# Design review: a nanobody against a DUF5615 domain-containing protein

The target is a DUF5615 domain-containing protein from Acidobacteriota, and the binder is a nanobody. Residues are numbered sequentially along each chain as shown, not by an antibody scheme.

Target sequence: MRLLLDECVPKRLKQELLGHETKTVQDMGWAGITNGALLRLADGQFDALLTVDQGIEYQQNLSGLRIGVVVMRAPSNDVDDLRPLLPDVEQALAQVRPGEIAHV

Starting binder, the first reference: QVQLAESGGGLVQPGGSLRLSCSASGGFSRLHYMGWYRQAPGKQRELVASIALIYGDITNYADSVKGRFTISRDNVEKRVYLEMNNLKPEDTAVYYCNAATRDVLYWGQGTQVTVSS

Modelled complex:
């Protein structure tokens, strides 16, 4: 699946998501763009956004979008704190529907 | 509010060149990003090239256009260019400029590029 890593997700995590075509916000030149504009920019080009921003579900209405969102809940955005979530992330990516937000 | 206007589209032979231009009125200095997308009939819109305007002109290209297309900006004229060289029939599409402030995404109306004998 085409996977977008949000700005605060460490780029090193790409190496652990090899079953996907993974790009970061930085790879795309989208750094600094906020969640609302980011989701609309990514919609139709990515299947899912992977983020650590737990506030995204309270900030954004995803109705009508095709992109899904997976939110990682970890003590920090350090790759060592995020890596243990990856099995649950892979399950969530397989199950998330268009415009849906999943938490892991 | 930012308004985008594309120009430079047209008909060109395979191997030829075009230069697309996208002007941004009403807020060029607030833009974090400008990009070019294209949509061929029956296909989804895809990124062609983008430029990050705040962080030292970070550029990205679709694999299918690397080495042939170049994105650049002109702060004096408040526009972004897409130089398209060695054009191929598969480059035929409507090309859209888009731009983003930190919070808002804007789209142009599109310009047709046709690569045909």
């Amino acid at each position: 699946m085409r996977l977008l890593l949000d700005e605060c997700v460490p780029k090193r995590l790409k190496q652990e998501l090899l079953g996907h075509e993974t790009k970061t916000v930085q790879d795309m030149g989208w750094a600094g763009i906020t969640n609302g504009a980011l989701l609309r920019l990514a919609d139709g080009q990515f299947d899912a956004l992977l983020t650590v921003d737990q506030g995204i579900e309270y900030q954004q209405n995803l109705s009508g979008l095709r992109i899904g969102v997976v939110v990682m809940r970890a003590p920090s955005n350090d790759v060592d704190d995020l890596r243990p979530l990856l099995p649950d992330v892979e399950q969530a990516l397989a199950q998330v529907r268009p415009g849906e937000i999943a938490h892991v | 509010q930012v308004q985008l206007a594309e120009s430079g589209g047209g008909l060109v032979q395979p191997g030829g060149s075009l230069r697309l231009s996208c002007s941004a009125s009403g807020g060029f200095s607030r833009l974090h990003y400008m990009g070019w997308y294209r949509q061929a009939p029956g296909k989804q819109r895809e990124l062609v090239a983008s430029i990050a305007l705040i962080y030292g002109d970070i550029t990205n290209y679709a694999d299918s256009v690397k080495g042939r297309f170049t994105i650049s900006r002109d702060n004096v004229e408040k526009r972004v260019y897409l130089e398209m060289n060695n054009l191929k029939p598969e480059d035929t599409a409507v090309y859209y400029c888009n731009a983003a402030t930190r919070d808002v995404l804007y789209w142009g109306q599109g310009t047709q590029v046709t690569v045909s004998s």

Every structure and binding effect described here is computed; however plausible, none has been measured.

1. The short version for Ala52Ser: likely worse binding. Position 52 lies in CDR2, where the reference's alanine sits against the target's Gly29 in the model. The serine that replaces it is not placed with any confidence, so that small contact can no longer be counted on. Serine is only slightly larger than alanine but is polar, and a plausible inference is that this close, nonpolar spot does not repay a hydroxyl group. The reference keeps Ala52.

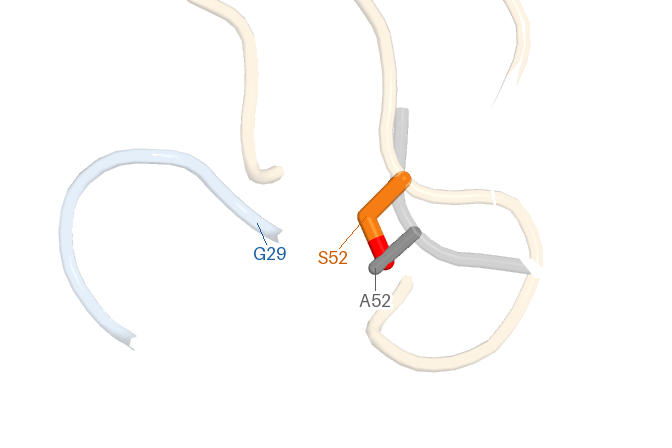
Ala52Ser beside the target's Gly29, with the old side chain in gray, the new one in orange and the target residue in blue. In every panel, a dashed line is a polar contact in that particular model; the description keeps to bonds found in a majority of the models.

2. The Tyr33Leu + Asn98Tyr variant of the binder is predicted to keep its affinity. Position 33 is in CDR1 and position 98 at the start of CDR3. Tyr33 rests on the target's Trp30 and Leu41; Leu33 holds both and adds Ile33 of the target. Asn98 hardly meets the target's Leu41, whereas Tyr98 lies firmly against it. Elsewhere, the binder's His32 reaches the target's Gly32, Ile58 reaches Gly29, and the Tyr37 side chain hydrogen-bonds to the backbone of Leu41. These gains bring no predicted benefit, and the contacts do not explain why. Neither substitution is carried forward.

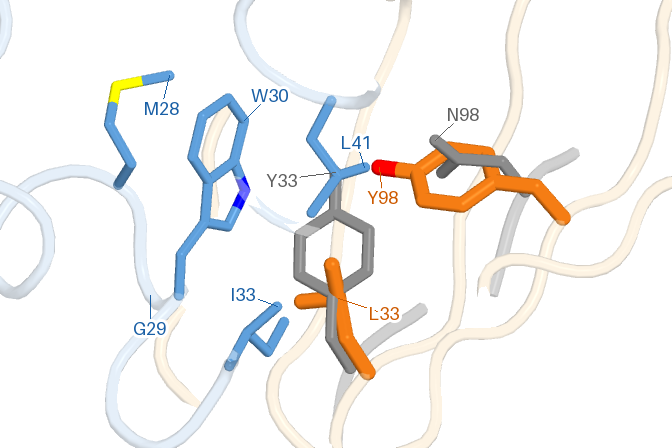
Tyr33Leu and Asn98Tyr, shown with the target's Met28, Gly29, Trp30, Ile33 and Leu41.

3. Engagement of the target by the Ala52Val + Leu105Glu variant is predicted to wane badly. Ala52 is the CDR2 residue beside the target's Gly29, and Leu105, in CDR3, lies over the target's Arg40 and Leu41. Neither new side chain gets a dependable position in the model, so both contacts are in doubt. Glutamate might have been expected to pair with Arg40, but no such pairing is modelled. A fair inference is that losing leucine's nonpolar contact is costly, though the pair cannot show how much of the harm belongs to each change. The reference stands.

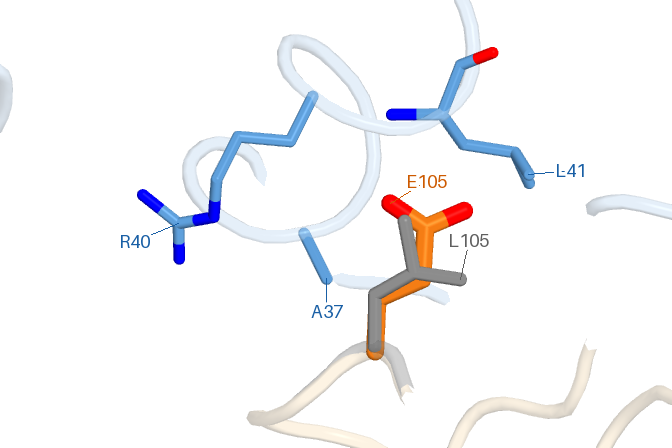
Leu105Glu laid onto the earlier design's pose, near the target's Ala37, Arg40 and Leu41.

4. Should Leu105Phe be adopted, the target is expected to be held more weakly. This is the same CDR3 position, now changed alone. Leucine covers the target's Arg40 and Leu41; the phenylalanine has no reliable placement, so neither contact is assured. Both residues are nonpolar, so polarity cannot account for the loss. The larger, flat aromatic ring may simply fit this site less well than leucine does. Leu105 stays in the reference.

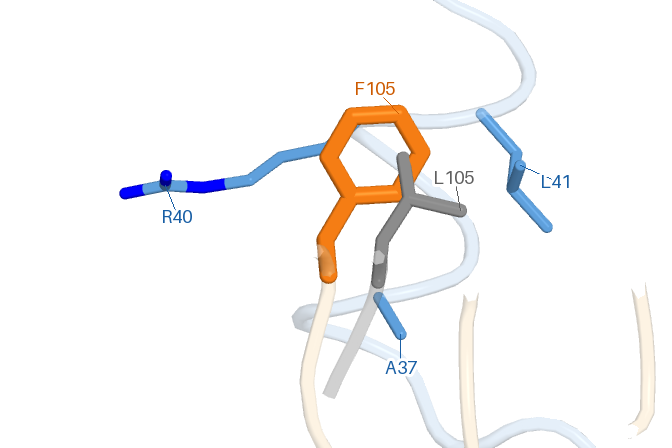
Leu105Phe near the target's Ala37, Arg40 and Leu41.

5. It is Ala100Val whose consequences for binding are reported here: binding is predicted to improve. Position 100 is in CDR3. The alanine only just reaches the target's Ile33, while the valine rests against both Ile33 and Leu41. Two hydrogen bonds also appear in the model, one from the binder's Tyr33 to the target's Gln45 and one from the Tyr55 side chain to the backbone of Ala31. The likely reason is size: valine offers more nonpolar surface to two nonpolar neighbors. Val100 is carried forward in the new reference.

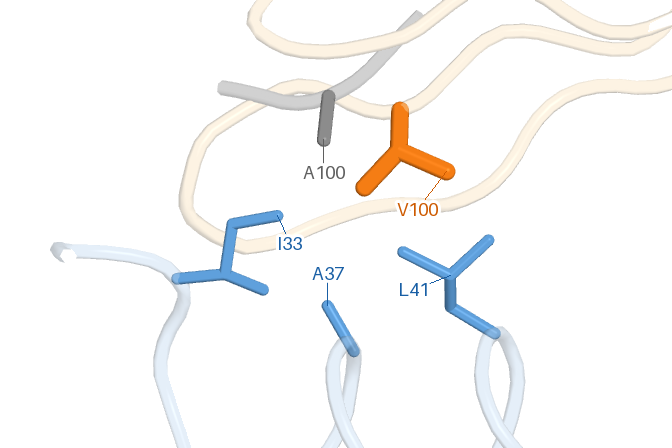
Ala100Val near the target's Ile33, Ala37 and Leu41.

6. Once the Arg30Ile + Tyr33Leu variant is considered, binding of the binder to the target is expected to increase relative to the reference. Both positions are in CDR1. Residue 30 has no steady contact with the target before or after. Tyr33 touches the target's Trp30 and Leu41 and hydrogen-bonds to Gln45; Leu33 keeps only Leu41. Elsewhere, Asn60 gains Met28 and Leu105 gains Ala37, while Ile58 loses Met28 and Val100 loses Leu41. This mixed exchange does not clearly explain the gain, and credit cannot be divided between the two changes. Both Ile30 and Leu33 enter the new reference.

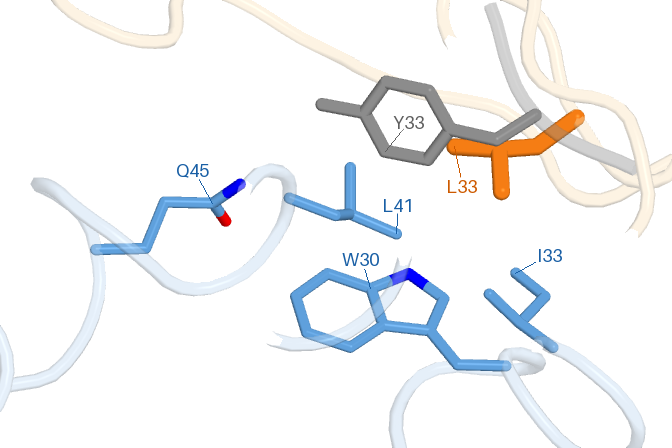
Tyr33Leu near the target's Trp30, Ile33, Leu41 and Gln45.

7. The short version for His32Tyr: likely no change in binding. This CDR1 residue sits against the target's Gly32 and Ile33, and the tyrosine meets the same two residues. One contact disappears elsewhere, a hydrogen bond between the binder's Tyr37 and the target's Gln45, without a visible predicted cost. Both histidine and tyrosine carry aromatic rings, which may be why one can stand in for the other here. The reference keeps His32.

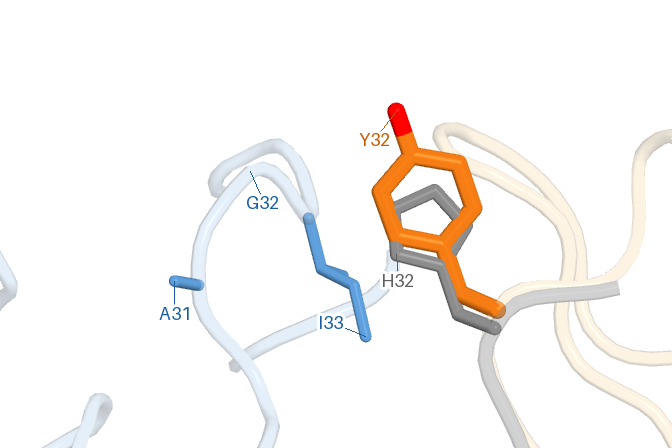
His32Tyr near the target's Ala31, Gly32 and Ile33.

8. The Val100Ala variant of the binder is predicted to lose a great deal of affinity. This reverses the change from step 5, now with Ile30 and Leu33 present. In this reference Val100 makes only marginal contact with the target's Ile33 and Leu41, and alanine does much the same. Leu105 even gains Leu41, while the binder's Asp63 comes near the target's Glu21, which has the same charge. The listed contacts do not account for so large a drop, but together with step 5 the result suggests that valine's extra nonpolar bulk matters. Val100 remains.

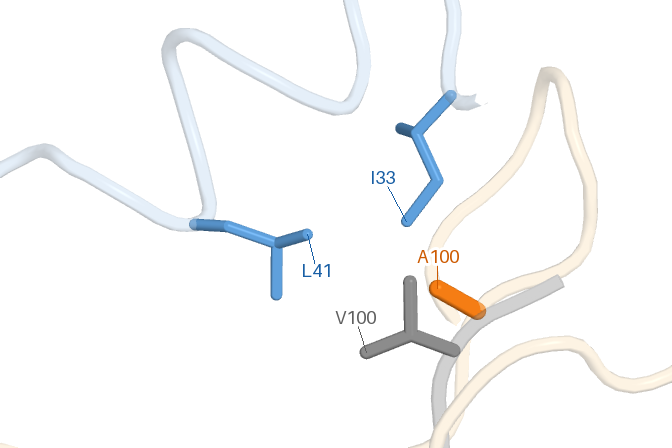
Val100Ala near the target's Ile33 and Leu41.

9. Engagement of the target by the Leu105His variant is predicted to wane severely. In the current reference Leu105 lies against the target's Ala37 and Arg40. The histidine has no trustworthy position in the model, leaving both contacts uncertain. Histidine is more polar than leucine, and it plausibly makes a poorer partner for a surface that leucine covers with nonpolar contact. As with the glutamate and phenylalanine tried here earlier, the replacement is not kept, and Leu105 stays.

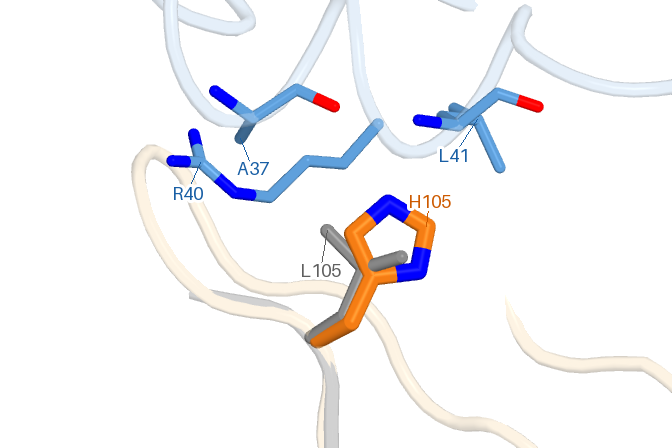
Leu105His laid onto the earlier design's pose, near the target's Ala37, Arg40 and Leu41.

10. Should Thr101Pro be adopted, the target is expected to be held much more weakly. Thr101 is in CDR3, between Val100 and Arg102, and has only a glancing contact with the target's Ile33. The proline is not placed reliably. So little direct contact is at stake that it cannot explain a loss of this size; whatever threonine contributes here is not visible in the modelled contacts. The reference retains Thr101.

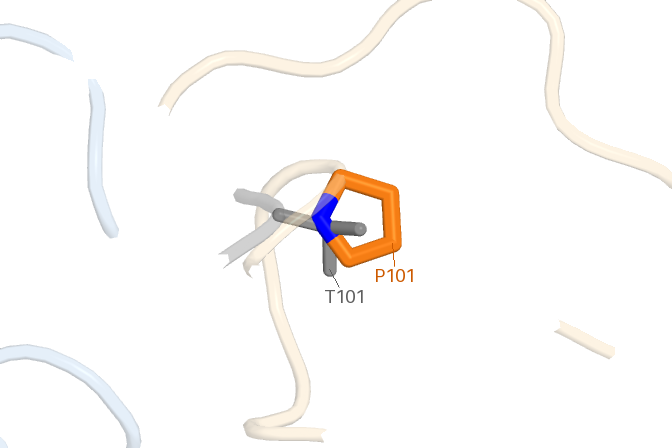
Thr101Pro in CDR3, where no target residue is close enough to be drawn.

11. It is Asp103Glu whose consequences for binding are reported here: binding is predicted to hold. Asp103, in CDR3, hydrogen-bonds to the target's Thr34. Glutamate is modelled resting against Thr34 without that hydrogen bond. The two side chains carry the same negative charge and differ by one carbon in length, so their similarity may explain why the exchange makes little difference. With no predicted gain, Asp103 stays in the reference.

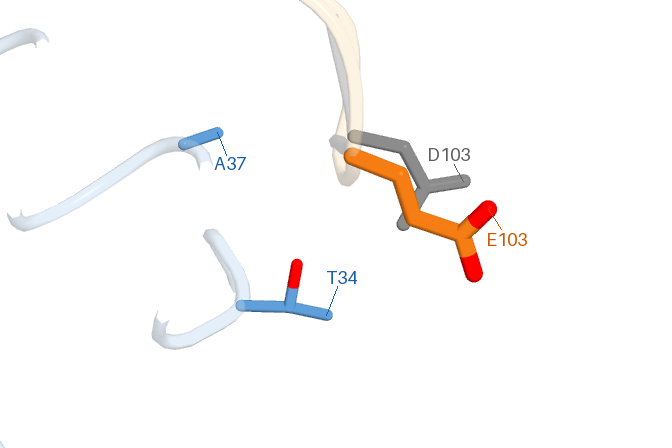
Asp103Glu near the target's Thr34 and Ala37.

12. Once the Val104Asp variant is considered, binding of the binder to the target is expected to increase relative to the reference. Val104 is a CDR3 residue that only grazes the target's Ala37. The aspartate instead forms a salt bridge with the target's Arg40, and Val100 now rests against Leu41. The most direct inference is one of charge: a negative side chain beside a positive arginine gives this position a favorable partner that valine could not use. Asp104 is carried forward, joining Ile30, Leu33 and Val100 in the new reference.

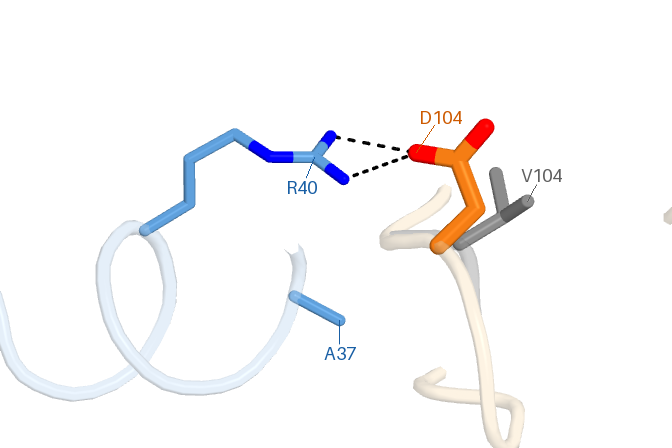
Val104Asp near the target's Ala37 and Arg40.

13. The short version for Ser29Gly: likely no change in binding. Ser29 is in CDR1, next to Ile30, and has no steady contact with the target. Glycine has none either. Removing a small side chain that does not meet the target would be expected to matter little, and the prediction agrees. The reference keeps Ser29.

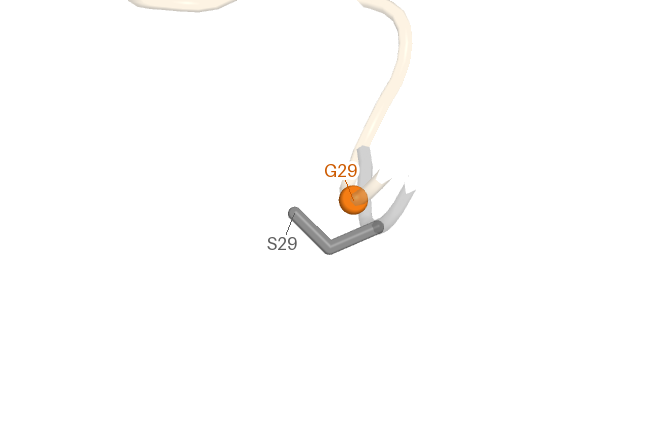
Ser29Gly in CDR1, where no target residue is close enough to be drawn.

14. The Thr101Phe variant of the binder is predicted to lose much of its affinity. As in step 10, the threonine has only a slight contact with the target's Ile33, and its replacement is not confidently positioned. The contacts again leave the size of the loss unexplained. Proline and phenylalanine differ greatly in shape, but both lack threonine's hydroxyl group, so the small polar side chain may itself be useful here. Thr101 stays.

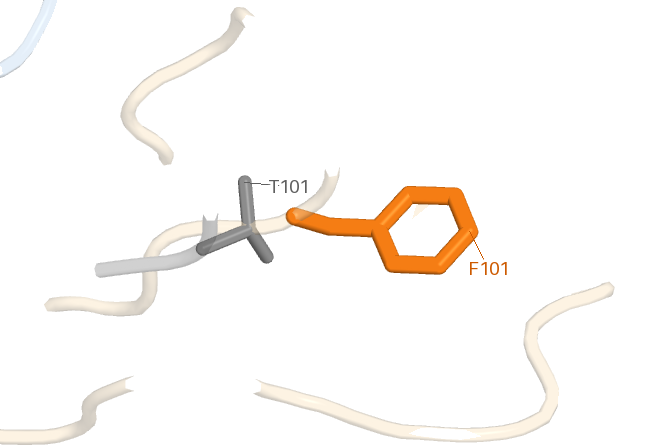
Thr101Phe in CDR3, where no target residue is close enough to be drawn.

15. Engagement of the target by the Ile58Lys variant is predicted to wane. Ile58, in CDR2, lies loosely near the target's Gln26, Asp27, Met28 and Gly29. The lysine settles against Gly29 more definitely, yet this does not translate into better predicted binding. Nor is a salt bridge to the nearby Asp27 modelled. Lysine's charge, without a matching partner, may be a poor exchange for isoleucine's nonpolar surface. Ile58 remains in the reference.

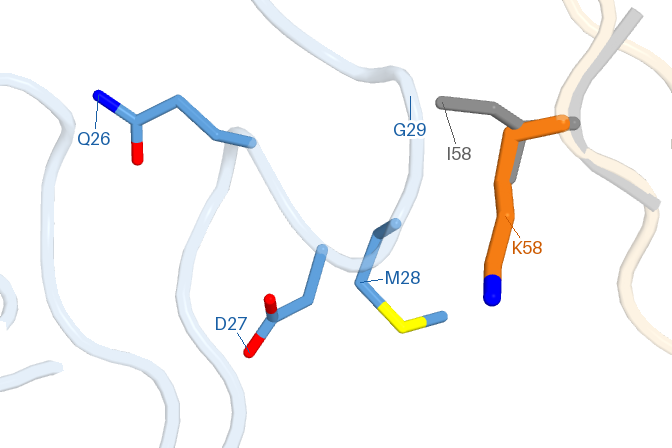
Ile58Lys near the target's Gln26, Asp27, Met28 and Gly29.

16. Should Leu33Arg be adopted, the target is expected to be held far more weakly. In this reference the CDR1 leucine lies against the target's Trp30 and Leu41. The arginine has no dependable position, so both contacts are in question. Tyrosine and leucine have each been accommodated here, and both can offer nonpolar surface; arginine brings a positive charge to a largely nonpolar patch, which is the likeliest objection. Leu33 stays.

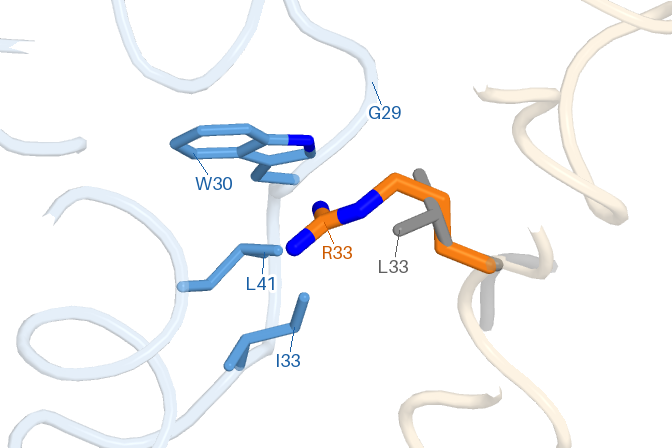
Leu33Arg laid onto the earlier design's pose, near the target's Gly29, Trp30, Ile33 and Leu41.

17. It is Leu105Val whose consequences for binding are reported here: binding is predicted to worsen greatly. Leu105 now spans the target's Ala37, Arg40 and Leu41, while valine reaches only Ala37. The hydrogen bond between the binder's Asp103 and the target's Thr34 also disappears. Valine is nonpolar too, but shorter, and that lost reach is the probable reason for the lost contacts. The reference keeps Leu105.

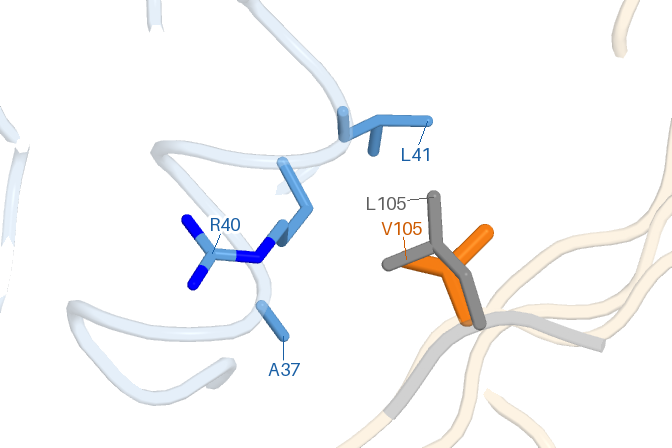
Leu105Val near the target's Ala37, Arg40 and Leu41.

The best design overall is therefore the reference set in step 12, which carries Arg30Ile + Tyr33Leu + Ala100Val + Val104Asp. It is predicted to bind far better than the starting binder, and its modelled interface merits moderate confidence.

Final binder: QVQLAESGGGLVQPGGSLRLSCSASGGFSILHLMGWYRQAPGKQRELVASIALIYGDITNYADSVKGRFTISRDNVEKRVYLEMNNLKPEDTAVYYCNAVTRDDLYWGQGTQVTVSS

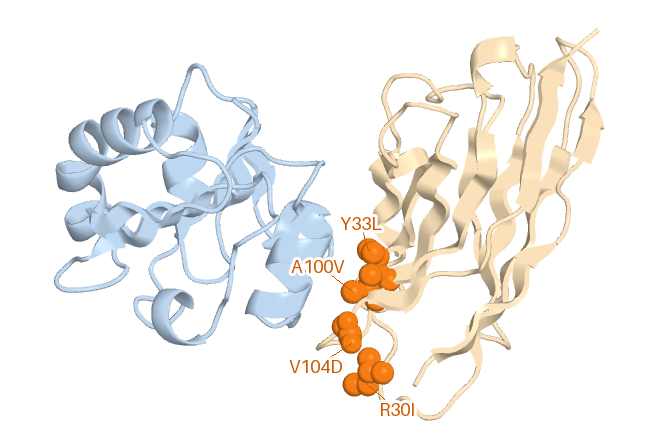
The whole final complex, with the target in pale blue, the binder in pale orange and the side chains that differ from the start as orange spheres.

What this target wants from a binder, as far as the predictions show, is a CDR3 that combines nonpolar contact with well-placed charge. They favor leucine at 105, over the target's Ala37, Arg40 and Leu41: phenylalanine, histidine and valine each weaken predicted binding, as does glutamate in a pair. At 100 they favor valine over alanine, near Ile33 and Leu41. Aspartate at 104 suits Arg40, and an acidic residue at 103 suits Thr34, with aspartate and glutamate about equal. Threonine at 101 is best left alone, although its contacts do not say why.

In CDR1, position 33 calls for a side chain that can lie against Trp30 and Leu41. Leucine is favored only as part of a pair with Ile30, so its own share is unknown; arginine is to be avoided. Position 32 accepts histidine or tyrosine, and position 29 appears indifferent to serine or glycine. In CDR2, the predictions favor keeping the small alanine at 52, beside Gly29, and the nonpolar isoleucine at 58 rather than lysine. The broader caution is that added contacts alone do not guarantee a predicted gain: a new side chain has to suit its neighbors in size and charge.